# Mutations at the interface between a nanobody and Rhodomicrobium chorismate mutase

Target, chorismate mutase from Rhodomicrobium: MTTPRKAADCENMDQVRVEIDRVDDAILDLVAERFSYVDRAWQLKKNTHEATVPWRIRQVIDRVEARAKERDLPPELAVALWRQMIGWFIQYEEEKLAKRGEPKD

Starting binder, a 122-residue nanobody: QVQLQESGGGLVQAGGSLRLSCAASGSGYRFQIMGWYRQAPGKEREFVATISRRRSTYYADSVKGRFTISRDNAKNTVYLQMNSLKPEDTAVYYCAVIALDLRRGGYLEFYWGQGTQVTVSS

This is the structural model for those sequences.
């Protein structure tokens, strides 16, 4: 078992790269988990006539902005990442429905 | 660049009707969710209605049963049919669009129209 080296304790680029690679894997795991819940949400909407509410997408973006500030992460970066993920996944889910021949309503 | 062109506002007596239109344009964009917000003098902008690309609709309680939202996906145009208008409906009505920039892999963007005045006299 290896203890992660804190950023301030890295003394060379090899040590930095090891920790970045570890963090990138953790980010990928969390993104994959997020997509599993988004995919489930689309399945649930498919089975009902629930309307898409535009303020929910705005609420998610606003929350991410605020939570980035709390973490000393530039909020504009966090917002850009979530705008990309949300939009990309909407396209992904619509293409999935088209392949199954389901209505786009 | 996304552009929104609103039309259809005006002055109408209580009980009357108006139809608002908003045409969205922009090469490389998909207009995912389209809708309407309104703002009365001295008040915050409030939600009115939305319609998804799949034509799922949602309405504020204050307009349910009186307003109908629809869209023409070929023209990227959203419509708001406003019936049984009340003086309380007097506001500037703003087209609101959630668009995906397909050149950027679906980057999600928010756009507002310039607004169109609706005035309902008693």
């Amino acid at each position: 078992m290896t203890t992660p080296r804190k950023a301030a304790d890295c003394e060379n680029m090899d040590q930095v790269r090891v920790e970045i690679d570890r963090v990138d894997d953790a980010i990928l795991d969390l993104v994959a988990e997020r997509f599993s819940y988004v995919d489930r949400a689309w399945q649930l909407k498919k089975n009902t006539h629930e309307a898409t509410v535009p303020w929910r997408i705005r609420q998610v973006i606003d929350r991410v902005e605020a939570r980035a500030k709390e973490r000393d992460l530039p909020p504009e970066l966090a917002v850009a990442l979530w705008r990309q993920m949300i939009g990309w996944f909407i396209q992904y889910e619509e293409e999935k429905l088209a392949k199954r021949g389901e209505p786009k309503d | 660049q996304v552009q929104l062109q609103e039309s259809g506002g005006g002055l109408v007596q209580a009980g009357g009707s108006l139809r608002l239109s908003c045409a969205a344009s922009g090469s490389g964009y998909r207009f995912q969710i389209m809708g309407w917000y309104r703002q009365a003098p001295g008040k915050e902008r409030e939600f009115v209605a939305t319609i998804s690309r799949r034509r799922s609709t949602y309405y504020a309680d204050s307009v349910k049963g009186r307003f109908t939202i629809s869209r023409d996906n070929a023209k990227n145009t959203v419509y708001l049919q406003m019936n049984s208008l009340k003086p309380e409906d007097t506001a500037v009505y703003y087209c609101a669009v959630i668009a995906l920039d397909l050149r950027r892999g679906g980057y999600l963007e928010f756009y507002w129209g310039q607004g169109t005045q609706v005035t309902v006299s008693s």

The site comprises target residues T52 to R58, where a loop enters a helix, and a helical face running from target A80 to E94. The binder's complementarity-determining regions (CDRs) span both, with CDR3 laying mostly hydrophobic side chains across them. Numbering is sequential along each chain and follows no antibody scheme. All structures and binding outcomes are computational estimates, and none has been measured.

Each mutant is made from, and compared with, the best design so far, called the template. Residues belong to the binder unless marked as the target's.

## The CDR2 rim and the CDR3 core

Mutant S52→L, R54→Y, Y107→E shows diminished predicted binding. S52 and R54 in CDR2 only graze the target, whereas Y107 in CDR3 rests against target A80, R83 and Q84. Exchanging that ring for a carboxylate may cost packing, but the mutant cannot be placed reliably, and the mutations cannot be separated.

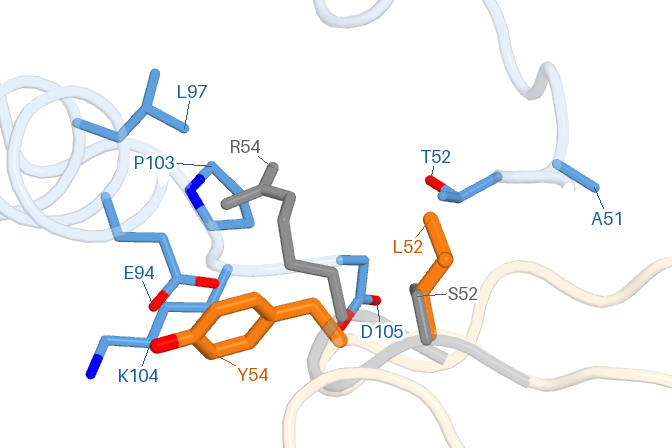
R54→Y and S52→L overlaid on the template's pose near target T52 and L97, with old side chains gray, new ones orange and target residues blue. The close-ups each come from a single predicted structure, whose polar contacts are dashed; the text goes by what most predictions agree on, which may be fewer bonds.

With R54→W and R55→K in place, the binder is predicted to match the template. W54 settles against target L97, K55 has no lasting partner, and L108 loses a backbone hydrogen bond to target R83. These changes may be minor or may cancel, and the starting design remains the template.

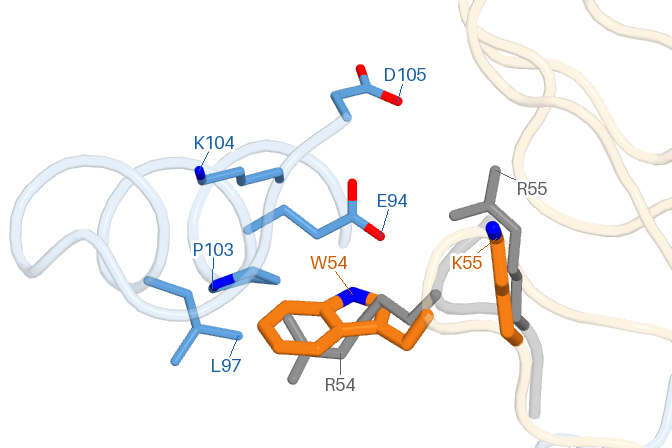
R54→W and R55→K near target E94, L97 and D105.

In this model, R54→K, L102→N and L108→F appear to leave the binder far worse at binding, with no dependable pose. In the template, L102 meets target Q91, and L108 sits among target I57, R83, I86 and G87. A phenyl ring may fit that space poorly, although the other mutations could contribute.

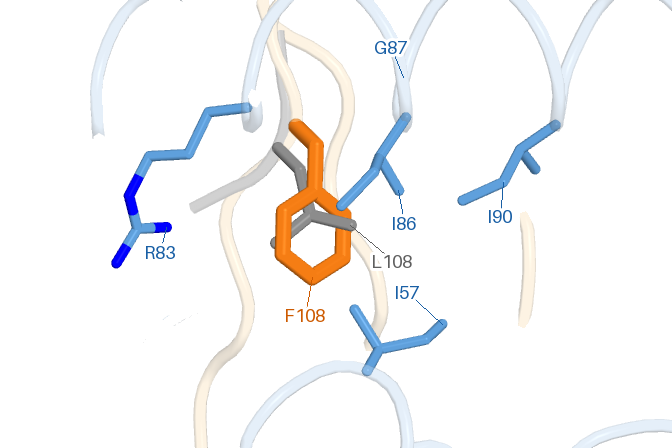
L108→F among target I57, R83, I86 and G87.

If T57→Y and I98→R are introduced, binding is expected to weaken greatly. T57 in CDR2 merely brushes target A51, while I98 in CDR3 lies against target P54 and I57. No trustworthy complex emerges, possibly because arginine brings a charge onto that nonpolar patch.

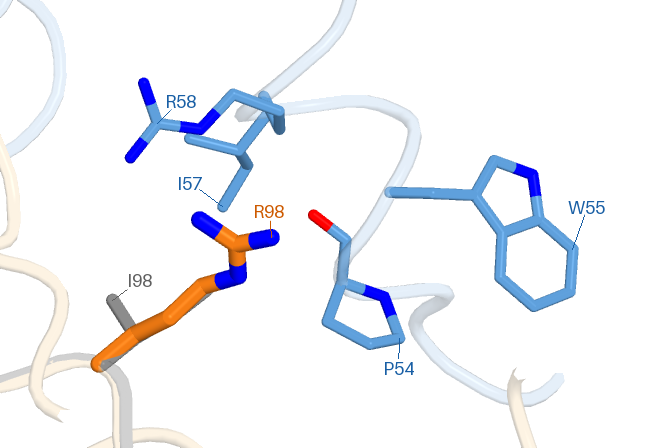
I98→R overlaid on the template's pose beside target P54 and I57.

For Y107→V with F110→Q, the model expects binding to fall. V107 no longer reaches target A80. F110 covers target I57, R58 and R83, but glutamine only skims target R58. I33 and L108 also lose some packing, suggesting that one or both aromatic rings help seat the binder.

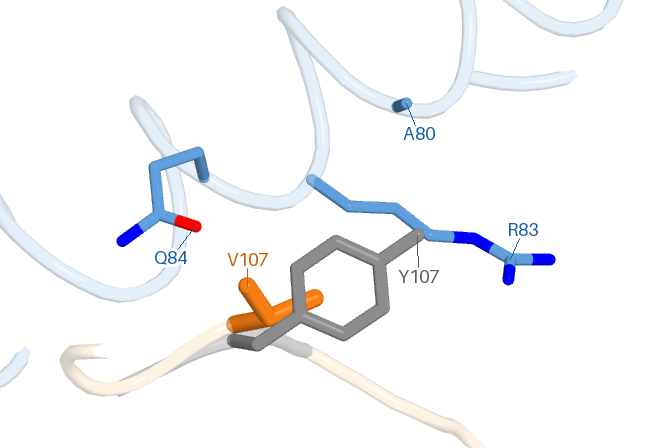
Y107→V beside target A80, R83 and Q84.

As for S56→I, the binder is predicted to bind much like the template. Serine lies at the fringe of target loop residues E50 and A51, and isoleucine reaches target H49. I33 meanwhile loses contact with target T52, perhaps offsetting the gain. The mutation is set aside.

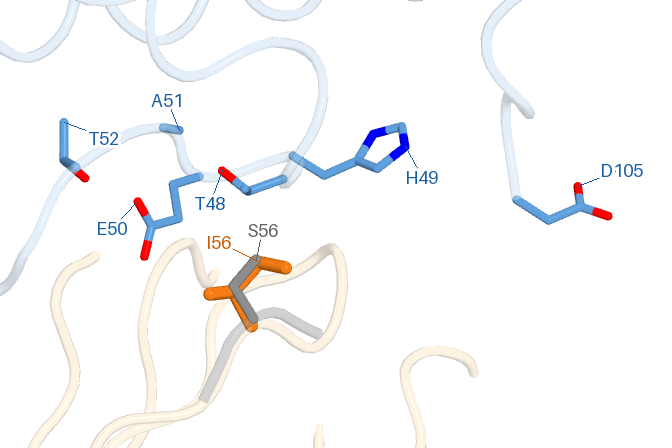
S56→I beside target H49, E50 and A51.

Mutant R30→K, I98→G has reduced binding in the model. The shorter lysine gives up the CDR1 salt bridge to target E94, and glycine has no side chain to lay against target P54 and I57. R53 also loses its salt bridge, and L100 and L108 shed packing. Either mutation could drive this loosening.

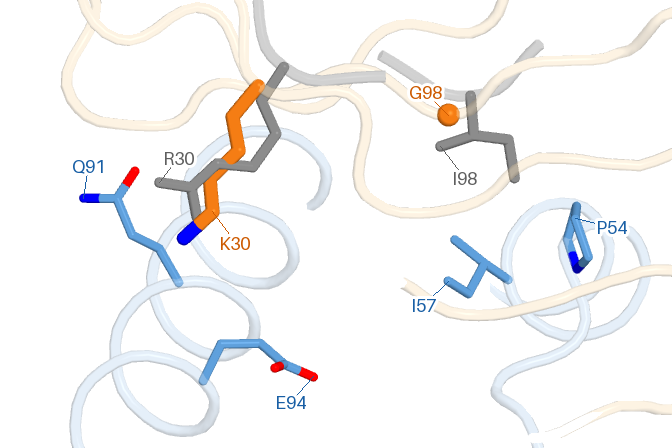
R30→K and I98→G with target P54, I57 and E94.

With Y58→D, I98→L and G105→I in place, the binder is predicted to underperform the template by a wide margin. Aspartate removes the CDR2 ring covering target V53 and W55, leucine reshapes position 98, and isoleucine may strain a backbone that hydrogen-bonds to target Q84. Without a reliable pose, the cause remains open.

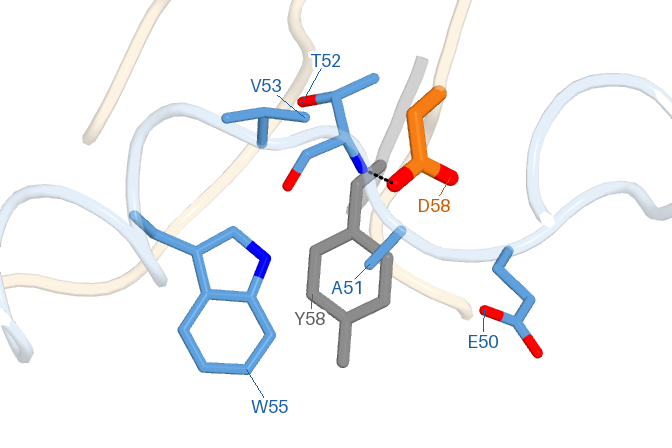
Y58→D beside target V53 and W55.

## CDR3 along the helical face

In this model, G106→R and L108→R appear to make the binder much worse at binding. G106 lies lightly against the target helix, and L108 fills a largely hydrophobic site beside target R83. Added bulk and positive charge may suit this region poorly, though the mutant's placement is uncertain.

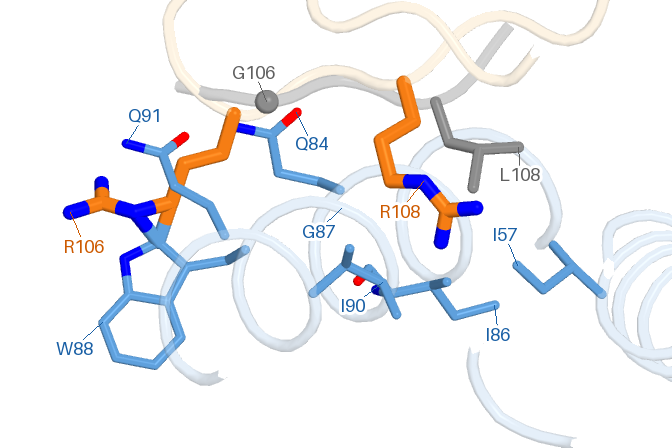
L108→R and G106→R near target I57, I86, G87 and W88.

If Y107→P is introduced alone, binding is predicted to weaken. Proline keeps contact with target Q84 but not target A80 or R83, and neighboring L108 loses target G87. Together with the glutamate and valine mutants, this suggests that tyrosine's broad ring matters, although proline may also distort the loop.

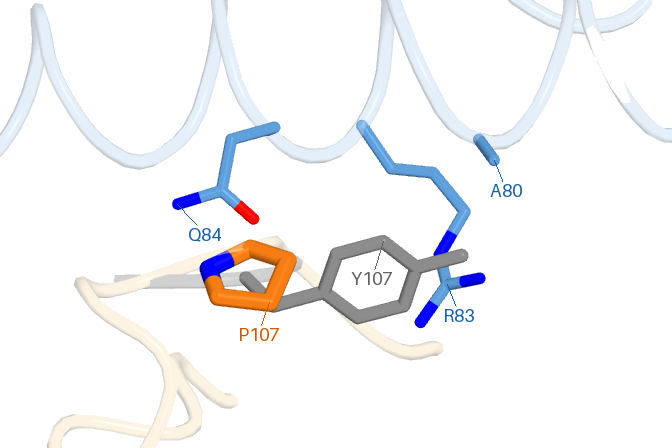
Y107→P beside target A80, R83 and Q84.

For R53→S, T57→E and Y107→V, the model expects binding to fall sharply. The mutations remove a salt bridge to target E94, place an acid near target A51 and again shrink position 107. No convincing pose is available to show which matters most.

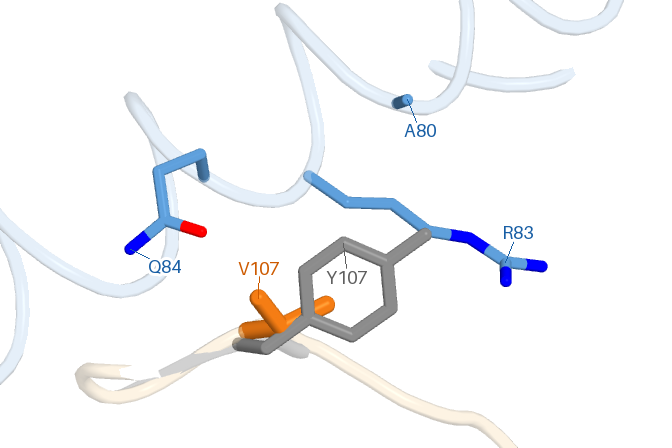
Y107→V with target A80, R83 and Q84.

As for L108→E, the binder is predicted to hold the target more loosely. Glutamate forms salt bridges with target R58 and R83 and retains the backbone hydrogen bonds, but abandons leucine's packing against target I57 and G87. Elsewhere, R53 loses its salt bridge, Y58 its contact with target W55, and G105 its hydrogen bond. New charge pairs apparently do not repay the lost hydrophobic fit.

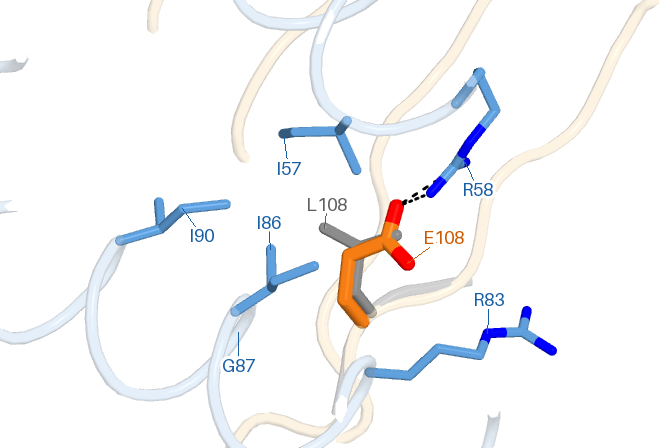
L108→E among target I57, R58, R83 and I86.

Mutant R54→E, G105→R, E109→H shows greatly diminished predicted binding. R54 and E109 make only glancing contacts in the template, whereas the G105 backbone bonds to target Q84. The loop may need glycine's flexibility there, but the pose is too uncertain to exclude effects of the altered charges.

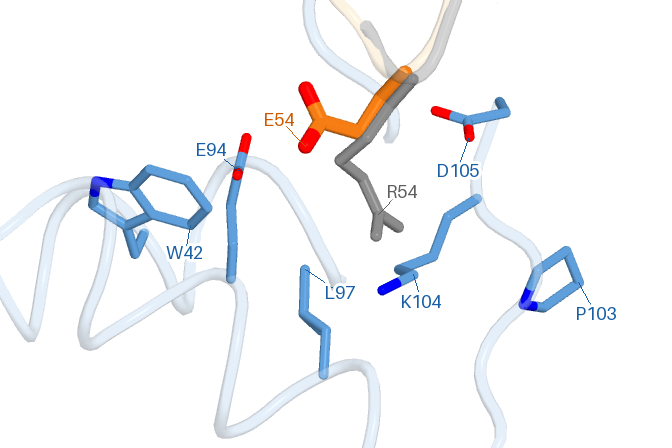
R54→E near target E94, L97 and D105.

## CDR1 and the edges of the site

With I33→W in place, the binder is predicted to outperform the template. Isoleucine touches target T52 and P54. Tryptophan keeps both, adds target V53 and hydrogen-bonds to the backbone of target T52, while G106 gains a backbone hydrogen bond to target Q91. The indole's broad face and NH donor seem well matched to this junction of loop and helix. This mutant becomes the template.

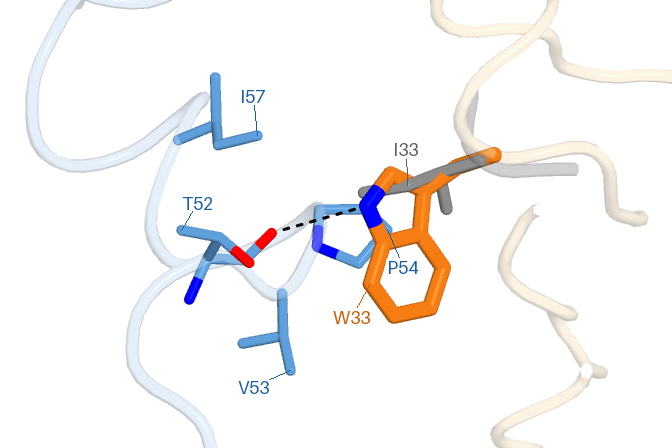
I33→W beside target T52, V53 and P54.

In this model, Q32→F, R53→S and G106→Y appear to leave the binder better at binding. F32 trades a hydrogen bond to target E94 for packing across target H49, I90 and E94, and S53 forfeits a salt bridge. Y106 replaces glycine's hydrogen bond with packing against target W88 and Q91. R30 gains a hydrogen bond to target Q91, R54 meets target E94 and F110 reaches target I61, while L102 disengages. The added aromatic surface plausibly outweighs the polar losses, though no mutation is isolated. All three carry forward.

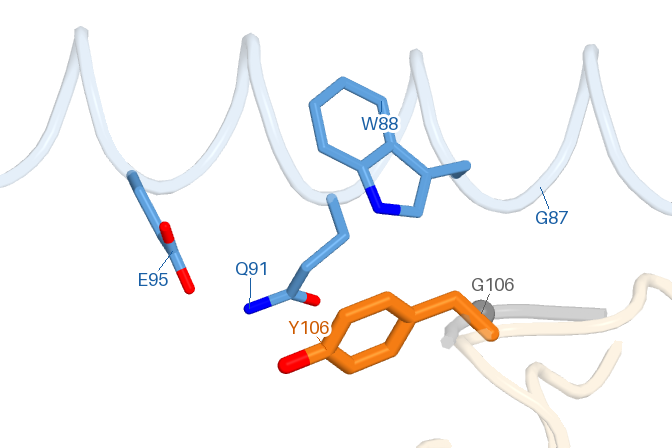
G106→Y beside target G87, W88 and Q91.

If G105→V, Y106→H and L108→V are introduced, binding is expected to weaken severely. These positions hold CDR3 along target R83 to Q91. Branched valine could restrict the backbone at 105 and underfill the site at 108, but no credible pose supports a firm explanation.

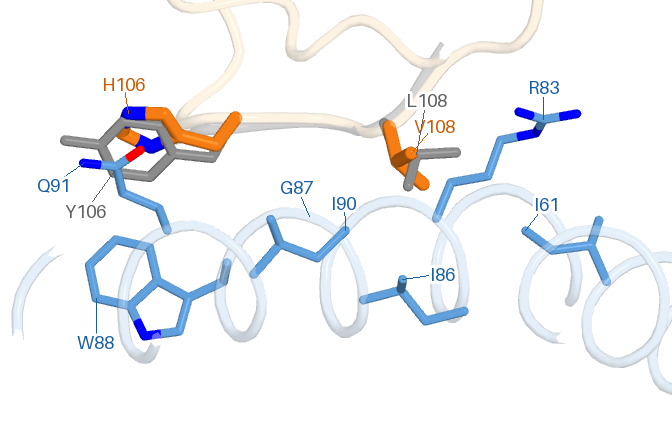
L108→V and Y106→H near target R83, I86, W88 and Q91.

For R54→N with Y106→H, the model expects binding to fall. In the current template, R54 lies against target H49, E94 and L97, whereas the shorter asparagine finds no stable contact. H106 still meets target W88 and Q91. The contacts point toward position 54, although histidine may also pack less well than tyrosine.

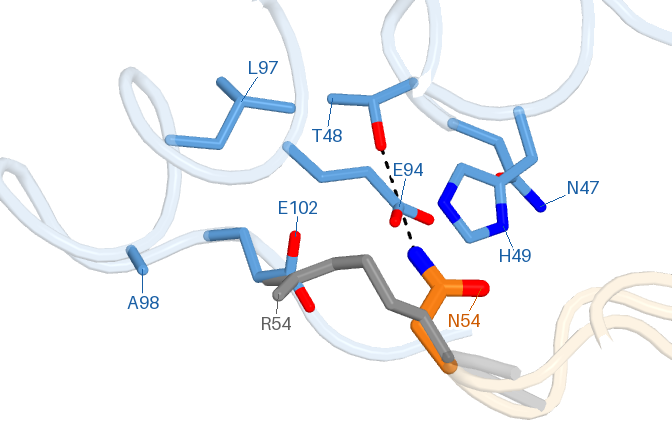
R54→N near target H49, E94 and L97.

As for S56→I with L102→K, the binder is predicted to bind more tightly, and both mutations are kept. I56 turns serine's marginal contact into packing against target H49, E50 and A51. F32 and W33 also reach target A51, while L108 loses target I86. Position 102 has no steady partner before or after. Since S56→I made little difference earlier, its value may depend on the aromatic CDR1, though an indirect contribution from K102 is possible.

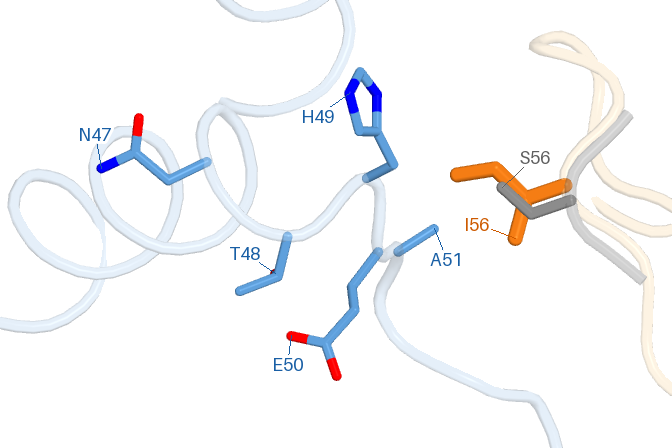
S56→I beside target H49, E50 and A51.

## The whole interface

The best design carries Q32→F, I33→W, R53→S, S56→I, L102→K and G106→Y. Its interface is modelled with confidence, and its predicted binding is far better than that of the starting design.

Final sequence: QVQLQESGGGLVQAGGSLRLSCAASGSGYRFFWMGWYRQAPGKEREFVATISSRRITYYADSVKGRFTISRDNAKNTVYLQMNSLKPEDTAVYYCAVIALDKRRGYYLEFYWGQGTQVTVSS

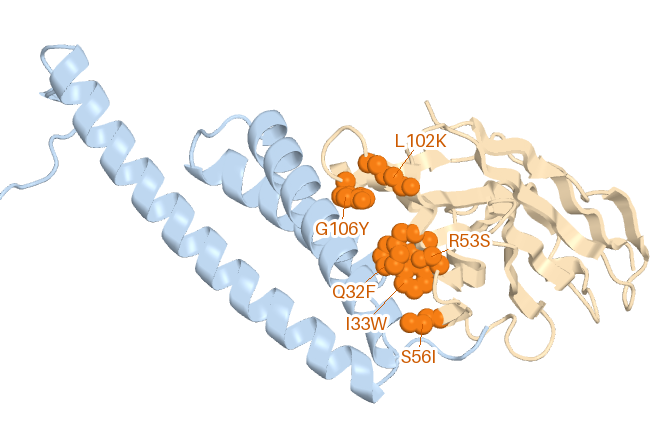
The final complex, with the target pale blue, the binder pale orange and side chains that differ from the start as orange spheres.

The predictions favor a hydrophobic CDR3 core: I98 against target P54, L108 between target I57 and G87, and aromatic rings at 107 and 110. Backbone hydrogen bonds from R104, G105 and L108 fasten this loop to target R83 and Q84, while F47 and Y58 cover target W55.

Around that core, they favor broad packing surfaces. Tryptophan at 33 is the only gain traced to a single mutation, with F32, I56 and Y106 supported in combination. Long, basic side chains at 30 and 54 pair with target E94 in the final model, whereas the salt bridge from 53 appears dispensable there.

The predictions disfavor charge at 108, even when it forms salt bridges, and loss of the ring at 107. Every mutant replacing I98 or G105 also fares worse, although always alongside other mutations, so the cautious choice is to keep isoleucine and glycine at those positions.